# Editing a minibinder against a phage gp6-like head-tail connector protein

The target was a phage gp6-like head-tail connector protein, from a family that helps join a phage's head to its tail. Its binding site was mostly helical, with nonpolar side chains set among polar and charged ones.

Target sequence: MSIVSLETLKEHLRYDDDDNDMMLQGYLDAADSVVKNYITDEFESEYPKAIHQAILLLCGFWDKHRNAESETPVNGNYLPMPVQSLLFHYRKPTAI

Starting minibinder, 92 residues: SEAEREAYLILKNLAELIAKELLGKIKSERGKKKFFEVRKLVKEGKSPKEIIKAYKEMIKAVFEEDESDYVLFMMSRIGDVMDFLEELLAEQ

A model of the two together, with the target as the first chain:
Amino acid sequence: MSIVSLETLKEHLRYDDDDNDMMLQGYLDAADSVVKNYITDEFESEYPKAIHQAILLLCGFWDKHRNAESETPVNGNYLPMPVQSLLFHYRKPTAI
Amino acid sequence: SEAEREAYLILKNLAELIAKELLGKIKSERGKKKFFEVRKLVKEGKSPKEIIKAYKEMIKAVFEEDESDYVLFMMSRIGDVMDFLEELLAEQ
């Protein structure tokens, strides 16, 4: 069950046809995995709105950069600063 | 309120990330000056609404004076965070 629907993502990125649905679902699946791996908190039924927004922004970042080559810093993490800012407080030190 | 605390934490964390990773790439001197105003308001514990307003002034200055595609793209994404926070605060 994806956190953000394909319909919501299409509205966010302003897609109005079905031609790119498989690619966009791929973004959602990847963003869901990345965000869940980044945070330590778990949610059983409802994710906070900030996590929904982080997924939308992350998908937008990938969509913008599918034809760009130099926007991912080699010495940084994989998450853009605006995405990190939304997720930071859902990371708690867990000693495992 | 919970929304105000969450908004403040996001605004604070974003300012730290900008200082670390984006500030050195911003060429607009007015944009940099506006960013330091954002940092000041965060340090003083001002309301999220005031901090968001300062962010928007920084974004406007950078759009007017900077030409780097990367910087302008990142400023647009920062603006998206500001719009989200305004919506979050309005719902409370």
């Amino acid at each position: 069950m994806s956190i953000v629907s394909l319909e919501t993502l299409k509205e966010h990125l302003r897609y109005d046809d079905d031609d790119n649905d498989m690619m966009l679902q791929g973004y959602l699946d990847a963003a869901d995995s990345v965000v869940k791996n980044y945070i330590t908190d778990e949610f059983e039924s409802e994710y906070p709105k900030a996590i929904h927004q982080a997924i939308l922004l992350l998908c937008g970042f990938w969509d913008k950069h599918r034809n760009a080559e130099s926007e991912t810093p080699v010495n940084g993490n994989y998450l853009p600063m605006p995405v990190q800012s939304l997720l930071f407080h859902y990371r708690k030190p867990t000693a495992i | 309120s919970e929304a105000e605390r969450e908004a403040y934490l996001i605004l604070k964390n974003l300012a730290e990330l900008i200082a670390k990773e984006l500030l050195g790439k911003i060429k607009s001197e007015r944009g940099k000056k506006k960013f330091f105003e954002v940092r000041k308001l965060v340090k003083e514990g001002k309301s999220p609404k005031e901090i968001i307003k300062a962010y928007k002034e920084m974004i406007k200055a950078v759009f007017e004076e900077d030409e780097s595609d990367y910087v302008l793209f990142m400023m647009s994404r920062i603006g998206d965070v500001m719009d989200f926070l305004e919506e979050l605060l309005a719902e409370q």

The binder's first helix lay along the target from Met81 to Tyr90, while its fourth helix met target residues including Lys49, Leu57, Phe61 and Pro82. All structures and effects on binding were computed, not measured. Each design was made from the baseline, meaning the best design up to that point, and compared with it.

## Ile10Gln/Glu21Leu

Ile10Gln/Glu21Leu was predicted to weaken binding greatly. The binder's Ile10 had rested against target Ser85, Leu86 and His89, and its Glu21 against target Met81, but the edited binder could not be placed reliably. A polar amide may have suited the Leu86 surface poorly, although neither edit was tested alone.

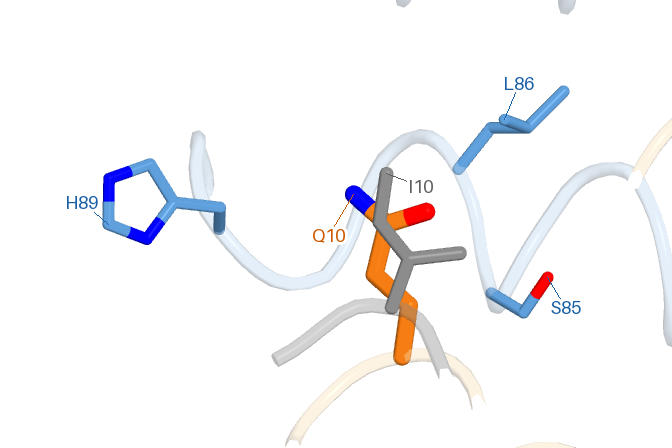
Ile10Gln, with the old side chain in gray, the new one in orange and target Ser85, Leu86 and His89 in blue. In every panel, a dashed line is a polar contact in that particular model; a bond that most other predictions lack is treated as absent in the text.

## Ile10Tyr

Ile10Tyr gave a poorer predicted binder. The isoleucine's packing around target Leu86 gave way to an uncertain binding position. Tyrosine offers ample nonpolar surface, but its long, hydroxyl-tipped ring probably fitted less well than a compact branched chain.

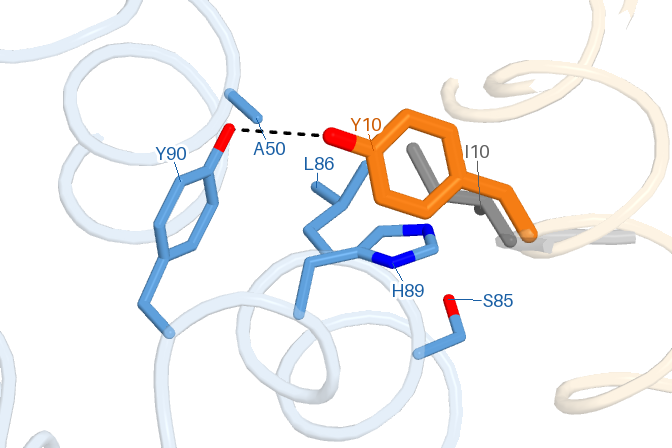
Ile10Tyr beside target Ala50, Ser85, Leu86, His89 and Tyr90.

## Glu2Pro/Gly24Pro

The predicted effect of Glu2Pro/Gly24Pro was positive, and this design became the baseline. Neither first-helix position held a stable target contact before or after, and binder Phe73 lost its contact with target His65, so the contacts did not explain the gain. Proline restricts the backbone and may have affected the helix's shape, but the two contributions could not be separated.

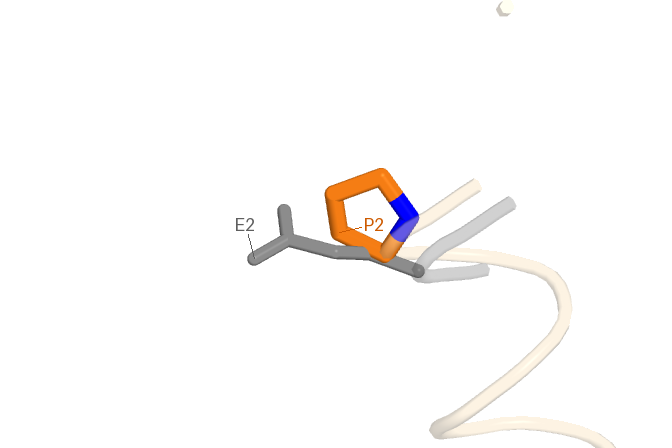
Glu2Pro, with no target residue near enough to show.

## Glu16Arg

Predicted binding improved with Glu16Arg, which was carried forward. The glutamate, on the first helix, had no lasting partner, whereas the arginine just grazed target Phe88. Arginine can interact favorably with aromatic rings, but so faint a contact was a weak explanation, and the charge reversal may also have mattered.

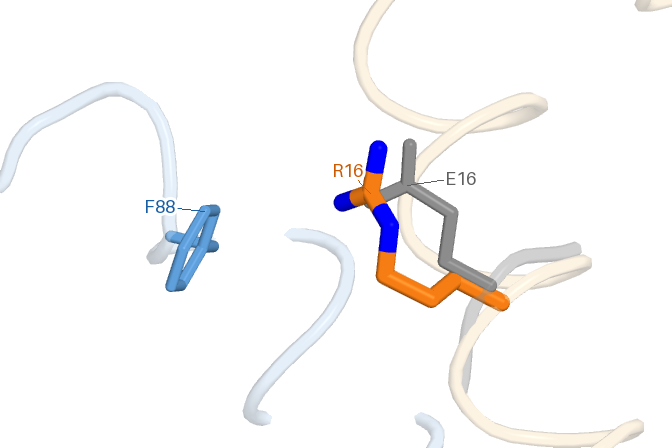
Glu16Arg near target Phe88.

## Phe84Glu

Phe84Glu sharply reduced predicted binding. From the fourth helix, the phenylalanine had nestled among target Lys49, Ala50, Gln53 and Leu86; with glutamate, no dependable complex emerged. Despite the nearby positive lysine, this spot appeared to need nonpolar bulk, and burying a carboxylate carries the cost of stripping away its water.

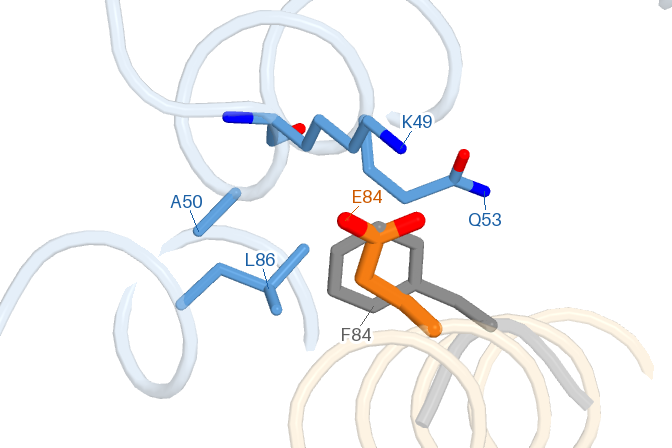
Phe84Glu among target Lys49, Ala50, Gln53 and Leu86.

## Tyr8Phe

Tyr8Phe left predicted binding about the same and was not kept. Neither ring engaged the target consistently from this first-helix position, so removing the hydroxyl probably mattered little to the interface.

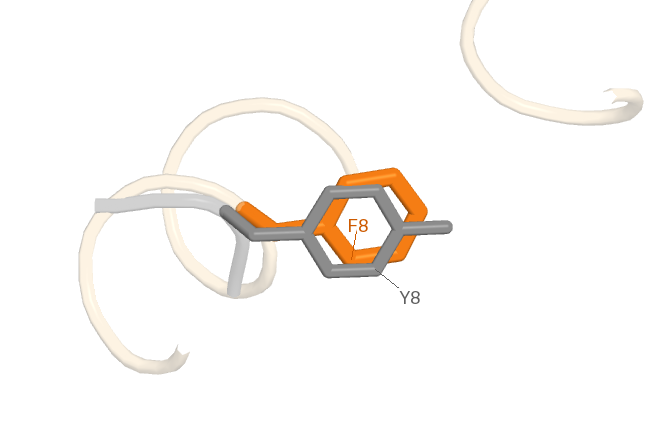
Tyr8Phe, with no target residue within drawing distance.

## Glu6Val/Asn13Pro

Glu6Val/Asn13Pro had a strongly negative predicted effect. In the baseline, binder Glu6 hydrogen-bonded to target His89 and Tyr90, while binder Asn13 bonded to the target's Ser85 backbone and His89 and leaned on its Phe88. The edited binder's placement was uncertain. Neither new side chain can form those bonds, and a mid-helix proline can cause a kink, so either edit could have been responsible.

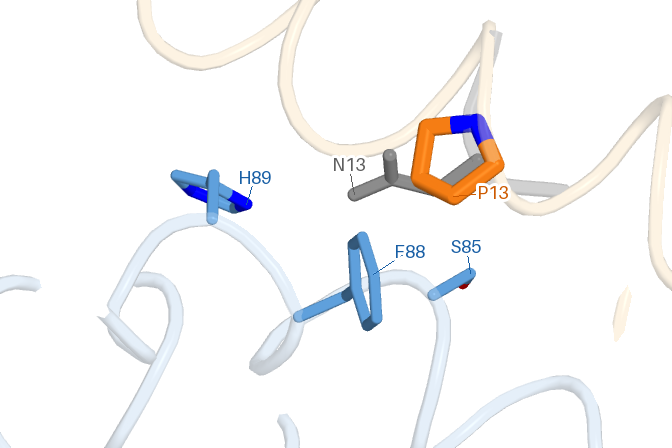
Asn13Pro laid onto the earlier design's pose, with target Ser85, Phe88 and His89.

## Leu22Met

With Leu22Met, predicted binding was essentially unchanged, and the baseline stood. Both side chains lay against target Met81, suggesting that either of these similarly sized nonpolar residues could serve.

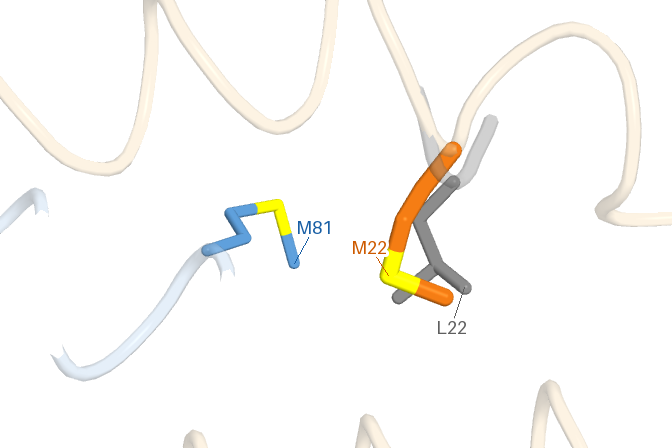
Leu22Met next to target Met81.

## Leu14Thr

The predicted effect of Leu14Thr was roughly neutral, so leucine stayed. Threonine replaced packing against target Ser85 with a hydrogen bond to it. Meanwhile, binder Ile10 lost contact with that serine, and binder Val81 with target Pro82. The new bond may merely have offset the lost packing.

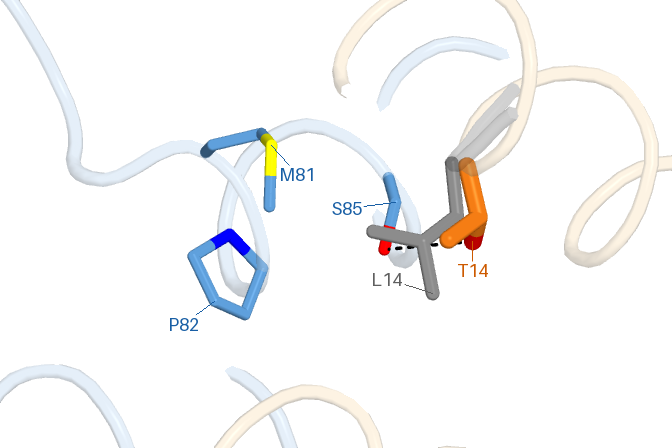
Leu14Thr with target Met81, Pro82 and Ser85.

## Phe73His/Phe84Asn

Phe73His/Phe84Asn was a much poorer predicted binder. Binder Phe73 had covered target Phe61, Lys64 and His65, and binder Phe84 the patch around target Ala50 and Leu86. With both made more polar, the complex could not be modelled convincingly. Lost hydrophobic packing was the likely cause, though each edit's share remained unknown.

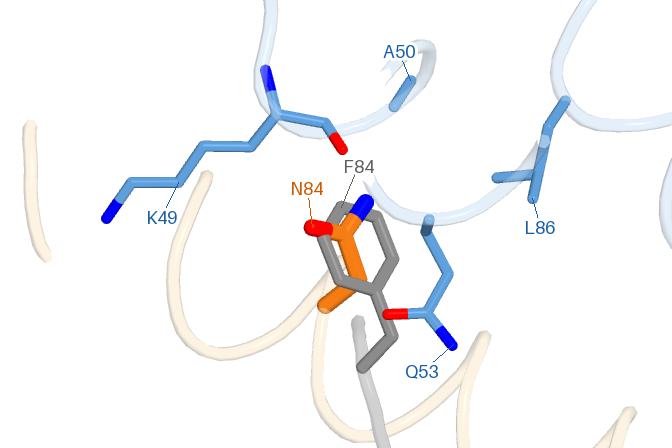
Phe84Asn facing target Lys49, Ala50, Gln53 and Leu86.

## Asn13Asp

Asn13Asp was predicted to weaken binding. Aspartate still met target Phe88 but lost the asparagine's hydrogen bonds to the target's Ser85 backbone and His89. The two side chains are almost identical in shape, which pointed to the added negative charge or the missing hydrogen-bond donor.

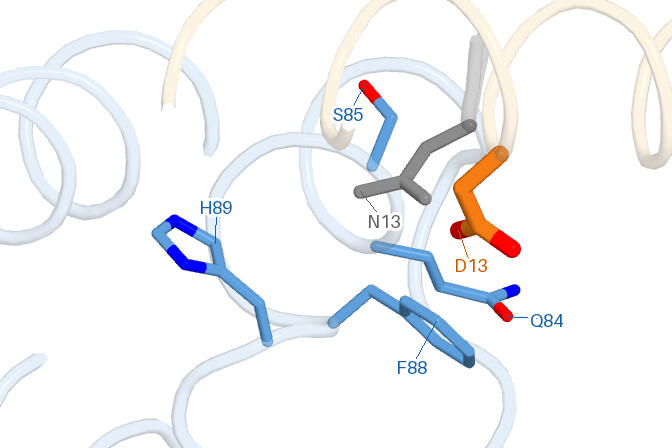
Asn13Asp alongside target Gln84, Ser85, Phe88 and His89.

## Glu6Asp

Predicted binding fell steeply with Glu6Asp. Glutamate had hydrogen-bonded to target His89 and Tyr90, but aspartate only brushed them, and binder Asn13 also lost its bonds to target Ser85 and His89. Aspartate keeps the charge but is one methylene shorter, so reach seemed to be what mattered.

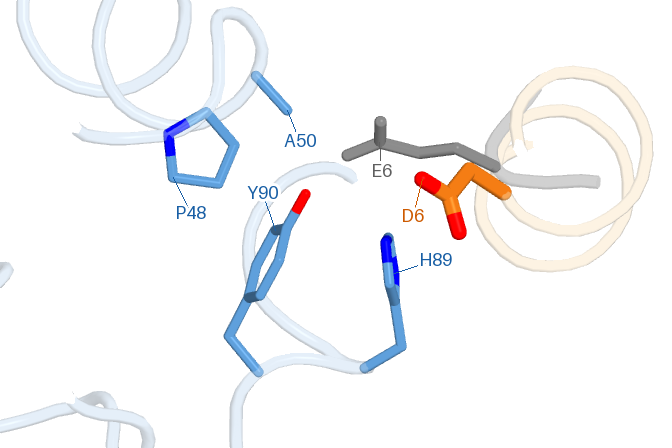
Glu6Asp near target Pro48, Ala50, His89 and Tyr90.

## Arg77Gln

Arg77Gln was predicted to strengthen binding and joined the baseline. At this fourth-helix position, glutamine kept arginine's contact with target Pro82 and added a hydrogen bond to the backbone of target Leu57. Elsewhere, binder Glu21 regained contact with target Met81, while binder Leu9 parted from target His89 and binder Asn13 from target Ser85. The shorter, neutral amide apparently fitted well enough to outweigh those losses.

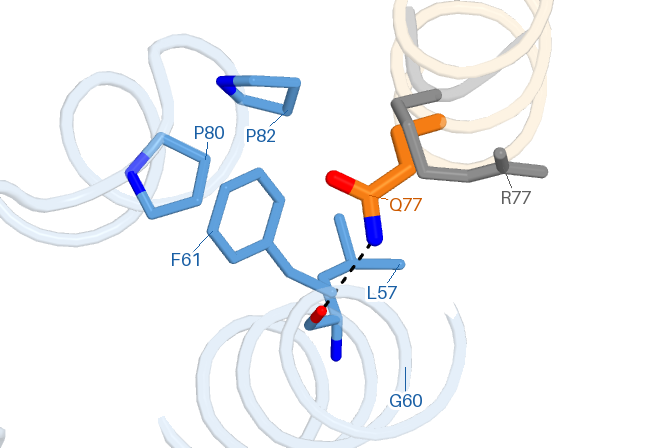
Arg77Gln amid target Leu57, Gly60, Phe61, Pro80 and Pro82.

## Phe84Lys/Glu91Met

Phe84Lys/Glu91Met greatly reduced predicted binding. Of the phenylalanine's target partners, lysine kept only Gln53. Methionine gave up the glutamate's salt bridge to target Lys49 and found no stable replacement. Binder Leu88 came to rest on that target lysine, evidently without compensating. Lost aromatic packing and the broken charge pair could both have contributed.

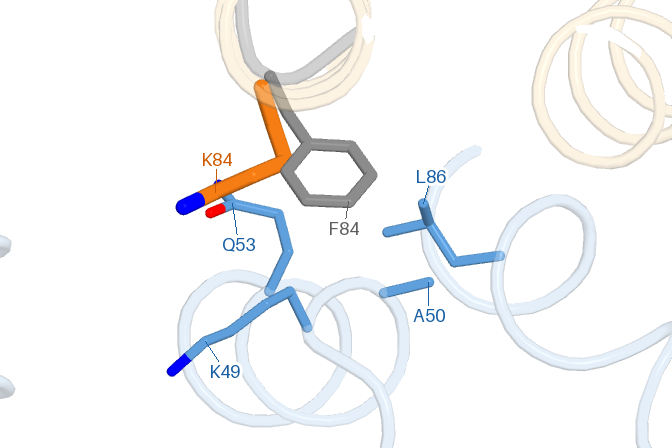
Phe84Lys with target Lys49, Ala50, Gln53 and Leu86.

## Leu88Tyr

Leu88Tyr made little difference to predicted binding and was set aside. Neither the baseline's leucine nor the tyrosine maintained a target contact, so the larger ring seemed to add nothing on this part of the fourth helix.

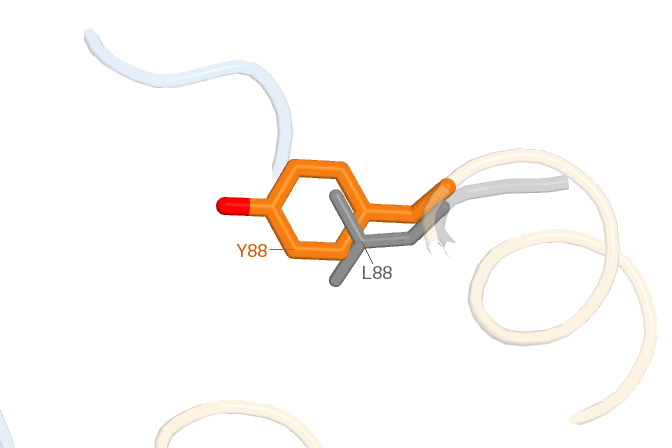
Leu88Tyr, with no target residue close enough to appear.

## Gln77Trp

For Gln77Trp, the predicted effect was strongly negative. Tryptophan lay against target Phe61, Pro80 and Pro82 but lacked the bond to the target's Leu57 backbone. Binder Leu9 and Asn13 recovered their contacts with target His89 and Ser85, respectively, while binder Glu21 left target Met81. Arginine had also lacked the backbone bond, so the rigid ring's bulk may have been an additional problem, despite its extra contacts.

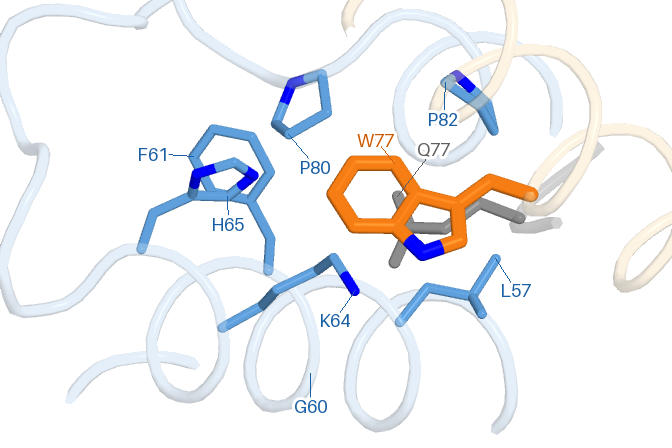
Gln77Trp among target residues including Leu57, Phe61, Pro80 and Pro82.

## Lys60Glu/Asp80Glu

Lys60Glu/Asp80Glu left predicted binding about level, and neither edit was retained. Binder position 60, on the third helix, had no regular target partner in either form. At binder position 80, both acids lay against target Leu57, and added packing between binder Gln77 and that leucine brought no evident benefit.

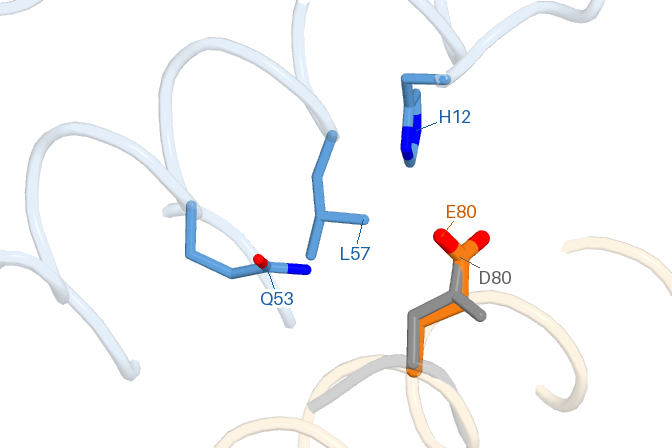
Asp80Glu beside target His12, Gln53 and Leu57.

## Glu2Pro/Glu16Arg/Gly24Pro/Arg77Gln

The best design carried Glu2Pro/Glu16Arg/Gly24Pro/Arg77Gln. It was a far better predicted binder than the starting design, with a confidently modelled interface.

Final sequence: SPAEREAYLILKNLARLIAKELLPKIKSERGKKKFFEVRKLVKEGKSPKEIIKAYKEMIKAVFEEDESDYVLFMMSQIGDVMDFLEELLAEQ

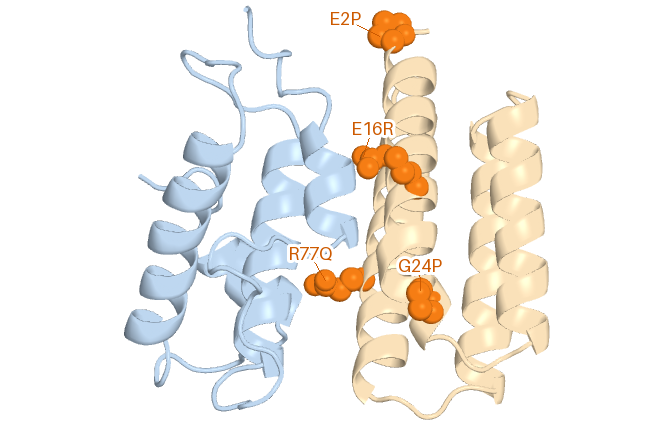
The final complex, with the target in pale blue, the binder in pale orange and the side chains that differ from the start as orange spheres.

On the binder's first helix, the predictions favored glutamate at position 6, long enough to reach target His89 and Tyr90, compact nonpolar isoleucine at 10, and neutral asparagine at 13. Arginine was preferred to glutamate at 16. Binder Leu14, Leu17 and Leu22 covered the surface around target Met81, with threonine tolerated at 14 and methionine at 22, while binder Glu21 hydrogen-bonded to target Tyr78. The prolines were favored as a pair, for unclear reasons.

On the fourth helix, the predictions favored phenylalanine at 84, against target Ala50 and Leu86, and glutamine at 77, bonded to the backbone of target Leu57. The binder's Phe73 packing and Glu91 salt bridge also remained, though neither was tested alone. The changes to avoid, by these predictions, were a shorter acid at binder position 6, a negative charge at 13, large rings at 10 or 77, and polar or charged side chains at 84.